# Reading a minibinder's interface with MGME1

The surface this binder covers on MGME1, a mitochondrial exonuclease, runs from a helix bearing hydrophobic side chains and arginines, across a phenylalanine-bearing loop, to a patch of strands and another helix. The binder has 86 residues and meets it with two helices and their connecting loop. All structures here are models, and every effect on binding is a computed estimate that no experiment has tested.

Target sequence: VPQNWFPIFNPERSDKPNASDPSVPLKIPLQRNVIPSVTRVLQQTMTKQQVFLLERWKQRMILELGEDGFKEYTSNVFLQGKRFHEALESILSPQETLKERDENLLKSGYIESVQHILKDVSGVRALESAVQHETLNYIGLLDCVAEYQGKLCVIDWKTSEKPKPFIQSTFDNPLQVVAYMGAMNHDTNYSFQVQCGLIVVAYKDGSPAHPHFMDAELCSQYWTKWLLRLEEYTEKKKNQ

Starting binder: SPLEELLKEIEDLLKSVEWLLKEAEELYKKGDPWFALFLARMALDFAEEAARLAEETGNPELIRRAKELIERAKELIEEIERALKK

Co-folded model of the target and the binder:
Amino acid sequence: VPQNWFPIFNPERSDKPNASDPSVPLKIPLQRNVIPSVTRVLQQTMTKQQVFLLERWKQRMILELGEDGFKEYTSNVFLQGKRFHEALESILSPQETLKERDENLLKSGYIESVQHILKDVSGVRALESAVQHETLNYIGLLDCVAEYQGKLCVIDWKTSEKPKPFIQSTFDNPLQVVAYMGAMNHDTNYSFQVQCGLIVVAYKDGSPAHPHFMDAELCSQYWTKWLLRLEEYTEKKKNQ
Amino acid sequence: SPLEELLKEIEDLLKSVEWLLKEAEELYKKGDPWFALFLARMALDFAEEAARLAEETGNPELIRRAKELIERAKELIEEIERALKK
Repeated sequence: VPQNWFPIFNPERSDKPNASDPSVPLKIPLQRNVIPSVTRVLQQTMTKQQVFLLERWKQRMILELGEDGFKEYTSNVFLQGKRFHEALESILSPQETLKERDENLLKSGYIESVQHILKDVSGVRALESAVQHETLNYIGLLDCVAEYQGKLCVIDWKTSEKPKPFIQSTFDNPLQVVAYMGAMNHDTNYSFQVQCGLIVVAYKDGSPAHPHFMDAELCSQYWTKWLLRLEEYTEKKKNQ
Repeated sequence: SPLEELLKEIEDLLKSVEWLLKEAEELYKKGDPWFALFLARMALDFAEEAARLAEETGNPELIRRAKELIERAKELIEEIERALKK
């Protein structure tokens, strides 16, 4: 149980549309500061089992590909993920037309994979937007806030190379989503809140993406785990 | 010795697989079968690696433990997949 519990939701905020809401999604710039990011907190508080398994996966890949082959593989995975996020931001931005988009970004198995999900996404409120929890002192960069099947969600897009399970997805994907959610709900740059999450796993071969919807109750359960990780991080910093 | 180091690596891998399966089982019980399935599939992959390494050592206890974890992971995956098809 966290010593410094704080609520994930903000009762002073509505998750319902406001007639005066801007028609352009928010994109709050990420500012350099000394407070930790969500991903740094999670990376620095991995259990030794998580660390061991990540290193084991890395060793298997190096054995199969060689060190140079592994470096090229990881660089390509990172590039594909970056291009996927750029394409999604372009597709979801109401300011861009199809003629203004880089057509190579749109020619991707990952984009094909998510088409059926995108049909259910509407009301985009934020894209690639910074969040800061001003009380708990952490920052993040969320992928998207939009309605999915009528529910306003923090949406996180992930890539996967089928058919093998792999470790590039973090062990802590749900914690990442709820950490962004909690920060946004208490960030003065935002006037609304979000109570649901969605993790979408897209596949390189274009197979239908898998959505994972997290309702408010599930998000609250993961929020407690996030607070424990943040508390552990803070304690480690004090002992450094 | 290289053999002692390998035996320790296998032991650590088996413990980490056990940890993953416990996490997956708890998530499944608490209502997140989607993420539970992800962890269970990861556990199976590593349990199969542990079995291959244990076979190289000839250590019957490590082989037995790895095979038990493989079966535990497969049973969990099947149960979760059935639940998700509903």

## Trial 1: F38→Y + F46→V

Q: On binder helix 2, F38 grazes target F166 and S169, while F46 rests against target L53 and R56. What happens with tyrosine and valine in their places?

A: Predicted binding is weaker, so the starting design remains the running best. Y38 meets target P165 and hydrogen-bonds to the F166 backbone, but V46 reaches only L53. Valine may be too short to cover the arginine's hydrocarbon stem, though the two replacements are not separated.

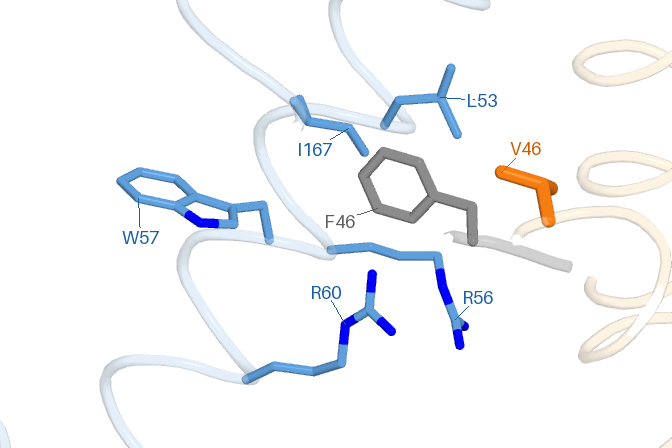
F46→V near target L53, R56 and R60, with the old side chain gray, the new one orange and target residues blue. These views use one predicted model apiece and draw its polar contacts as dashes; the text counts only contacts that most of the models share.

## Trial 2: K29→E + D32→S + F35→Y

Q: Binder K29 has no lasting target contact. D32, in the binder's loop, hydrogen-bonds to target H212 and Y222, and F35, on helix 2, lies against target F171 and P174. How does replacing all three fare?

A: The result is a poorer predicted binder and is dropped. Y35 hydrogen-bonds to the target backbone at T170 and F171, and E29 stays uninvolved, but S32 only brushes target F213 and L218. Losing the aspartate's hydrogen bonds is a plausible cause.

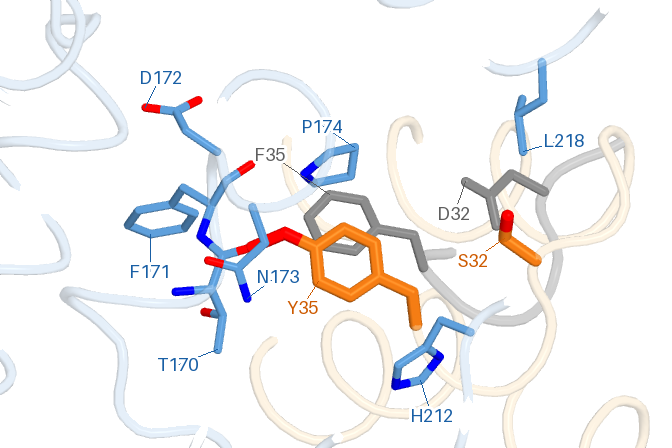
F35→Y and D32→S near target T170, F171, H212 and L218.

## Trial 3: E9→L + D12→E

Q: On binder helix 1, E9 forms a salt bridge with target R56, and D12 touches target F52. What comes of a leucine and a longer acid?

A: Predicted affinity rises sharply, making this the running best. L9 lies against both target F52 and R56, while E12 keeps the F52 contact. Covering the ring and the arginine's stem is probably worth more than a salt bridge that competes with water, although E12 may contribute.

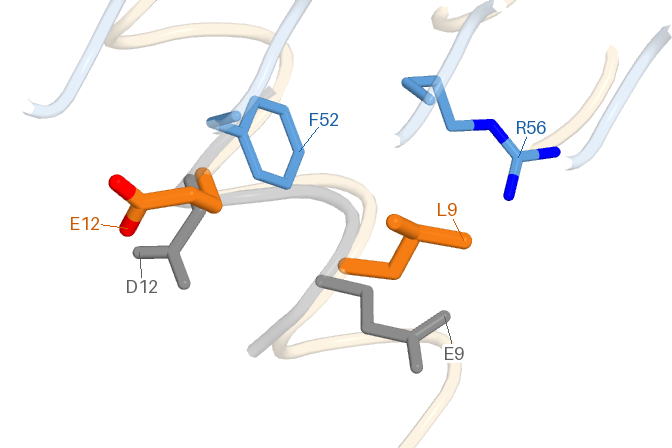
E9→L and D12→E beside target F52 and R56.

## Trial 4: W34→H + L39→F

Q: On binder helix 2, W34 sits against target V201, H210 and H212, and L39 just reaches target F171. Do histidine and phenylalanine change the prediction?

A: Predicted binding is about the same, and neither is kept. H34 hydrogen-bonds to target H210 but leaves V201, while F39 settles against target F171. The gains and losses may cancel.

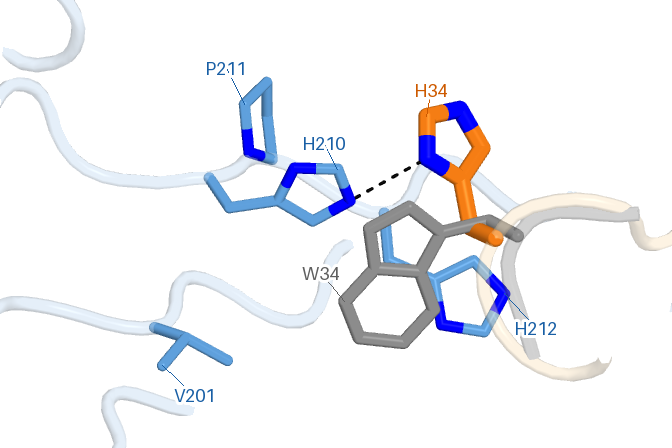
W34→H among target V201, H210 and H212.

## Trial 5: L9→D + E12→D + F35→Y

Q: Binder L9 covers target F52 and R56, E12 touches F52, and F35 meets target F171 and P174. What do two aspartates and a tyrosine do?

A: This variant is far inferior by the score and is discarded. D9 forms a salt bridge with target R56 but leaves F52, which D12 still touches. Y35 hydrogen-bonds to the target's loop backbone. Read alongside trial 3, this suggests that position 9 benefits more from hydrophobic cover than from charge pairing.

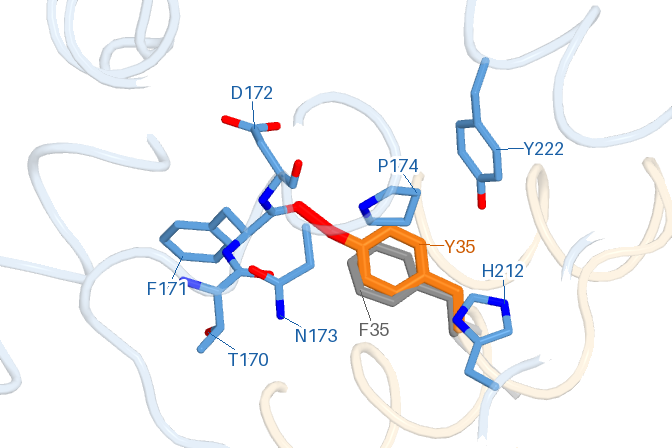
F35→Y near target F171, D172, P174 and H212.

## Trial 6: W34→Y + F35→Y

Q: Binder W34 contacts target V201, H210 and H212, and its neighbor F35 contacts target F171 and P174. What if both become tyrosine?

A: Predicted affinity holds roughly level, and the running best stands. Y34 lies against target P211 and H212, while Y35 adds a hydrogen bond to the F171 backbone. That bond may offset the loss of V201 and H210 at position 34.

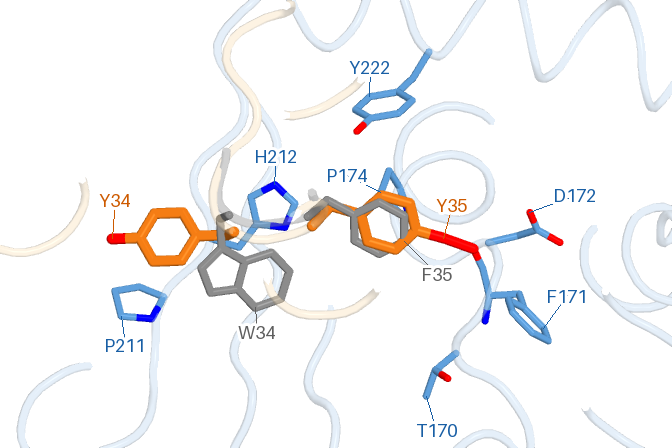
W34→Y and F35→Y near target F171, P174, P211 and H212.

## Trial 7: W34→Y + F38→W

Q: Binder W34 still spans target V201, H210 and H212, and F38 now leans on target F166. How does shrinking the first ring system and enlarging the second turn out?

A: Predicted affinity falls, so the pair is set aside. W38 touches target F166 and hydrogen-bonds to T170, but Y34 retains only H212. Thinner coverage there could matter, though Y34 is tolerated in trial 6, so the contacts do not settle the cause.

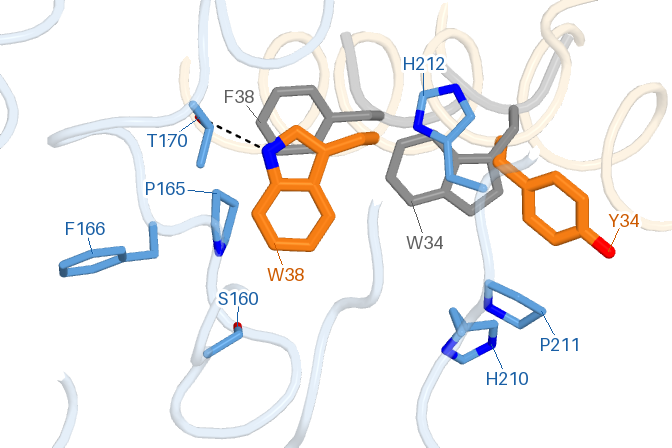
W34→Y and F38→W near target F166, T170 and H212.

## Trial 8: K30→M + F38→W

Q: K30, near the end of binder helix 1, scarcely reaches target Q221, and F38 rests on target F166. What happens when methionine accompanies the tryptophan?

A: This is a better predicted binder and becomes the running best. M30 lies along target Q221, Y222 and K225, with a backbone hydrogen bond to Q221. W38 meets target P165, T170 and V201, and binder E26 gains a salt bridge to K225. An uncharged, flexible side chain plausibly suits this lysine-bearing target helix, but neither replacement is tested alone.

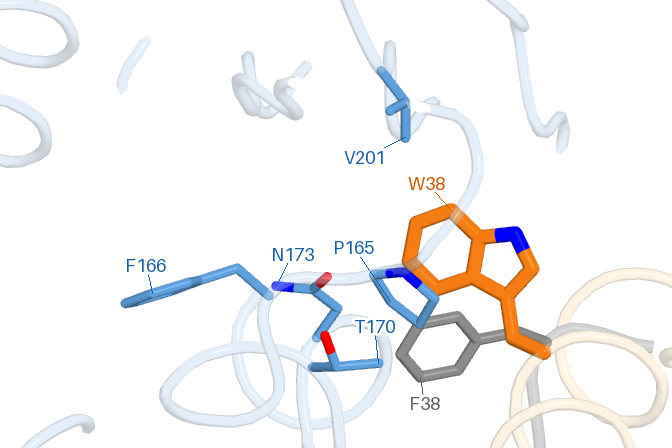
F38→W near target P165, F166, T170 and V201.

## Trial 9: K15→Q + K29→R + W34→F

Q: Binder K15 and K29, on helix 1, make no sustained target contact. W34 covers target V201, H210 and H212, and now hydrogen-bonds to H210. What follows from replacing these three?

A: Predicted binding hardly moves, and none is carried forward. Q15 and R29 stay out of the interface. F34 keeps the tryptophan's neighbors without the hydrogen bond, suggesting that the bond adds little.

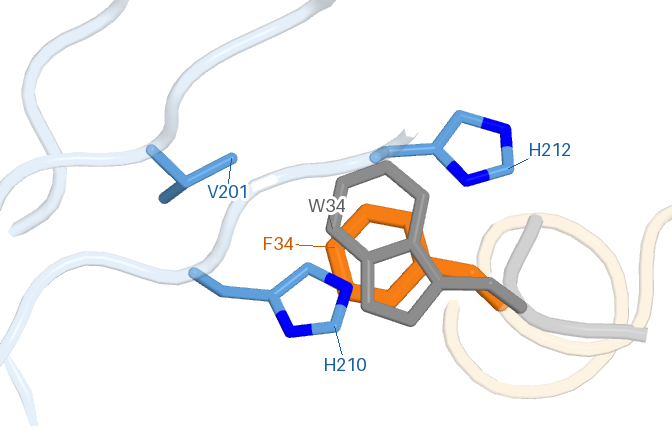
W34→F beside target V201, H210 and H212.

## Trial 10: W34→F

Q: What does phenylalanine do alone, in place of binder W34 against target V201, H210 and H212?

A: The designs are about equal by the score, so W34 stays. F34 touches the same target residues. This isolated replacement supports the inference that ring packing matters more here than the bond to H210.

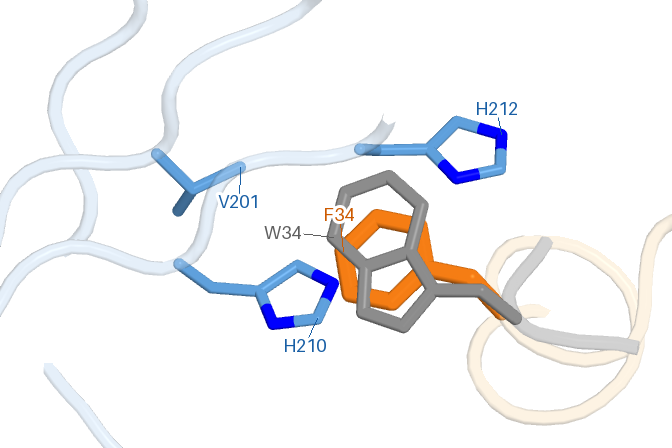
W34→F with target V201, H210 and H212.

## Trial 11: P33→L + W34→F

Q: P33 begins binder helix 2 with no persistent target contact, while W34 faces target V201, H210 and H212. Does pairing leucine with the phenylalanine matter?

A: Predicted affinity is essentially unchanged, as is the running best. F34 again preserves the packing, and L33 finds no steady partner, which probably explains the neutral result.

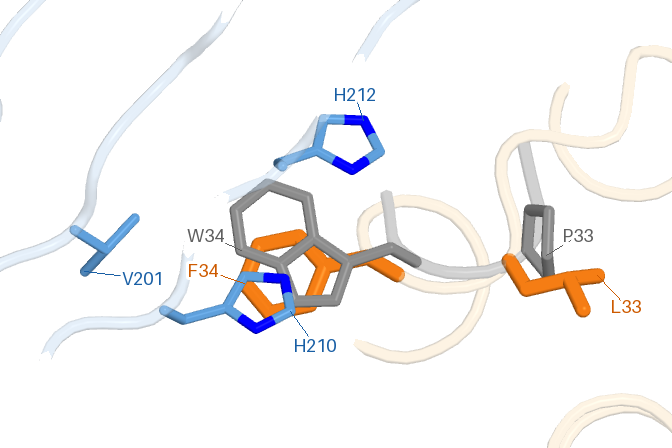
P33→L and W34→F, shown with target V201, H210 and H212.

## Trial 12: P33→L + W34→F + F35→Y + L39→M + E49→D

Q: The previous pair returns with three more replacements on binder helix 2. F35 currently touches target N173, P174, I199 and H212, L39 touches target F171, and E49 forms salt bridges with target R56 and R60. How does the combination fare?

A: Predicted binding is slightly stronger, and all five enter the running best. L33 and F34 behave as before, M39 keeps target F171, and D49 keeps both salt bridges. Y35 adds a hydrogen bond to target N173. That may help, but earlier variants carrying Y35 bring no gain, so the credit is uncertain.

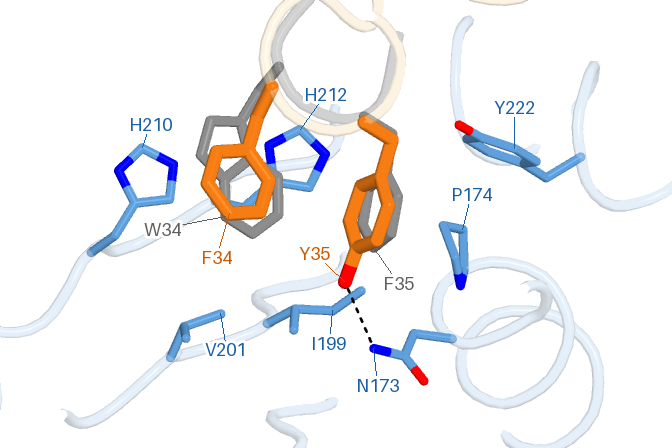
F35→Y and W34→F near target N173, P174, V201 and H212.

## Trial 13: W19→N + D49→E

Q: W19, on binder helix 1, spreads over target T47, Q49, Q50 and L53. Binder D49 pairs with target R56 and R60. What do asparagine and a restored glutamate bring?

A: The variant is inferior by the score and is not kept. Binder E49 preserves both salt bridges, but N19 reaches only target Q49, to which it hydrogen-bonds. A small amide probably cannot substitute for the tryptophan's broad face.

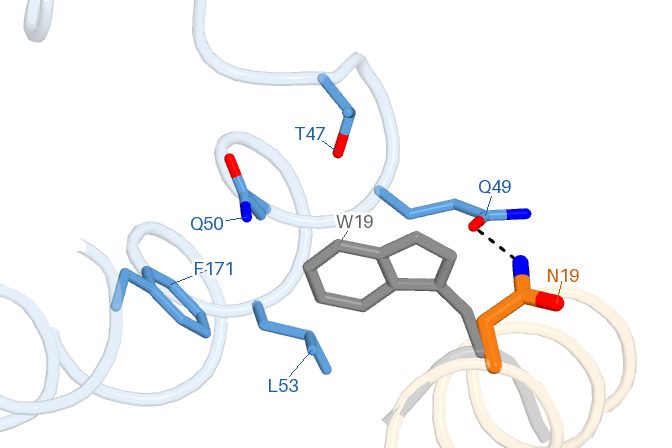
W19→N near target T47, Q49, Q50 and L53.

## Trial 14: F46→L

Q: Binder F46 lies against target L53 and R56. What happens when leucine takes its place?

A: Predicted affinity falls steeply, and F46 stays. L46 keeps target L53 but loses R56, and binder L9 also loses its R56 contact. As with valine in trial 1, hydrophobicity alone seems insufficient, and the ring's reach and flat face likely matter.

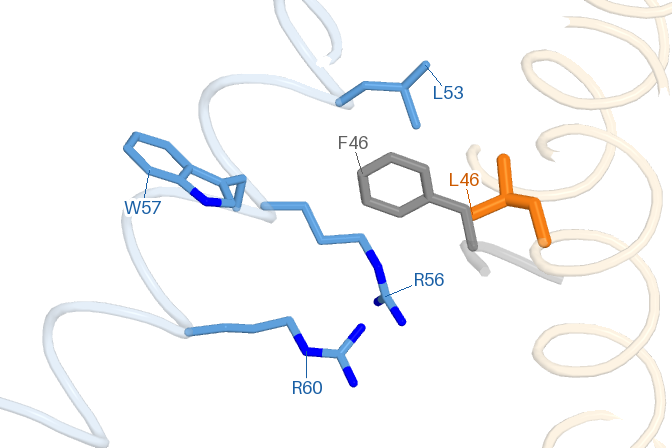
F46→L near target L53, R56, W57 and R60.

## The resulting design

The overall best comes from trial 12 and is a far better predicted binder than the start, with a confidently modeled interface. It carries E9→L + D12→E + K30→M + P33→L + W34→F + F35→Y + F38→W + L39→M + E49→D.

Final binder: SPLEELLKLIEELLKSVEWLLKEAEELYKMGDLFYALWMARMALDFAEDAARLAEETGNPELIRRAKELIERAKELIEEIERALKK

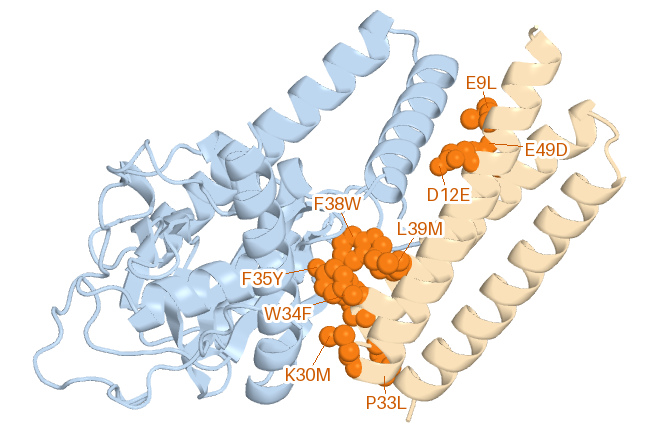
The whole final complex, with the target pale blue, the binder pale orange and side chains that differ from the start as orange spheres.

## What this target wants

Along the target helix bearing F52, L53 and R56, the predictions favor broad nonpolar cover: leucine at binder position 9, tryptophan at 19 and, on the most direct evidence, phenylalanine at 46. Either acid at binder position 49 can pair with target R56 and R60.

Across the rest of the site, they favor binder M30 together with W38, and an aspartate at 32 to hydrogen-bond with target H212 and Y222. Binder position 34 accepts tryptophan or phenylalanine, 35 holds an aromatic ring near target P174, and 39 and 42 offer hydrophobic side chains to target F171.

The predictions argue against smaller aliphatic residues at binder position 46 and, from combined replacements, against acids at 9 or small neutral polar residues at 19 and 32. They generally favor preserving broad packing over trading it for a new hydrogen bond or salt bridge.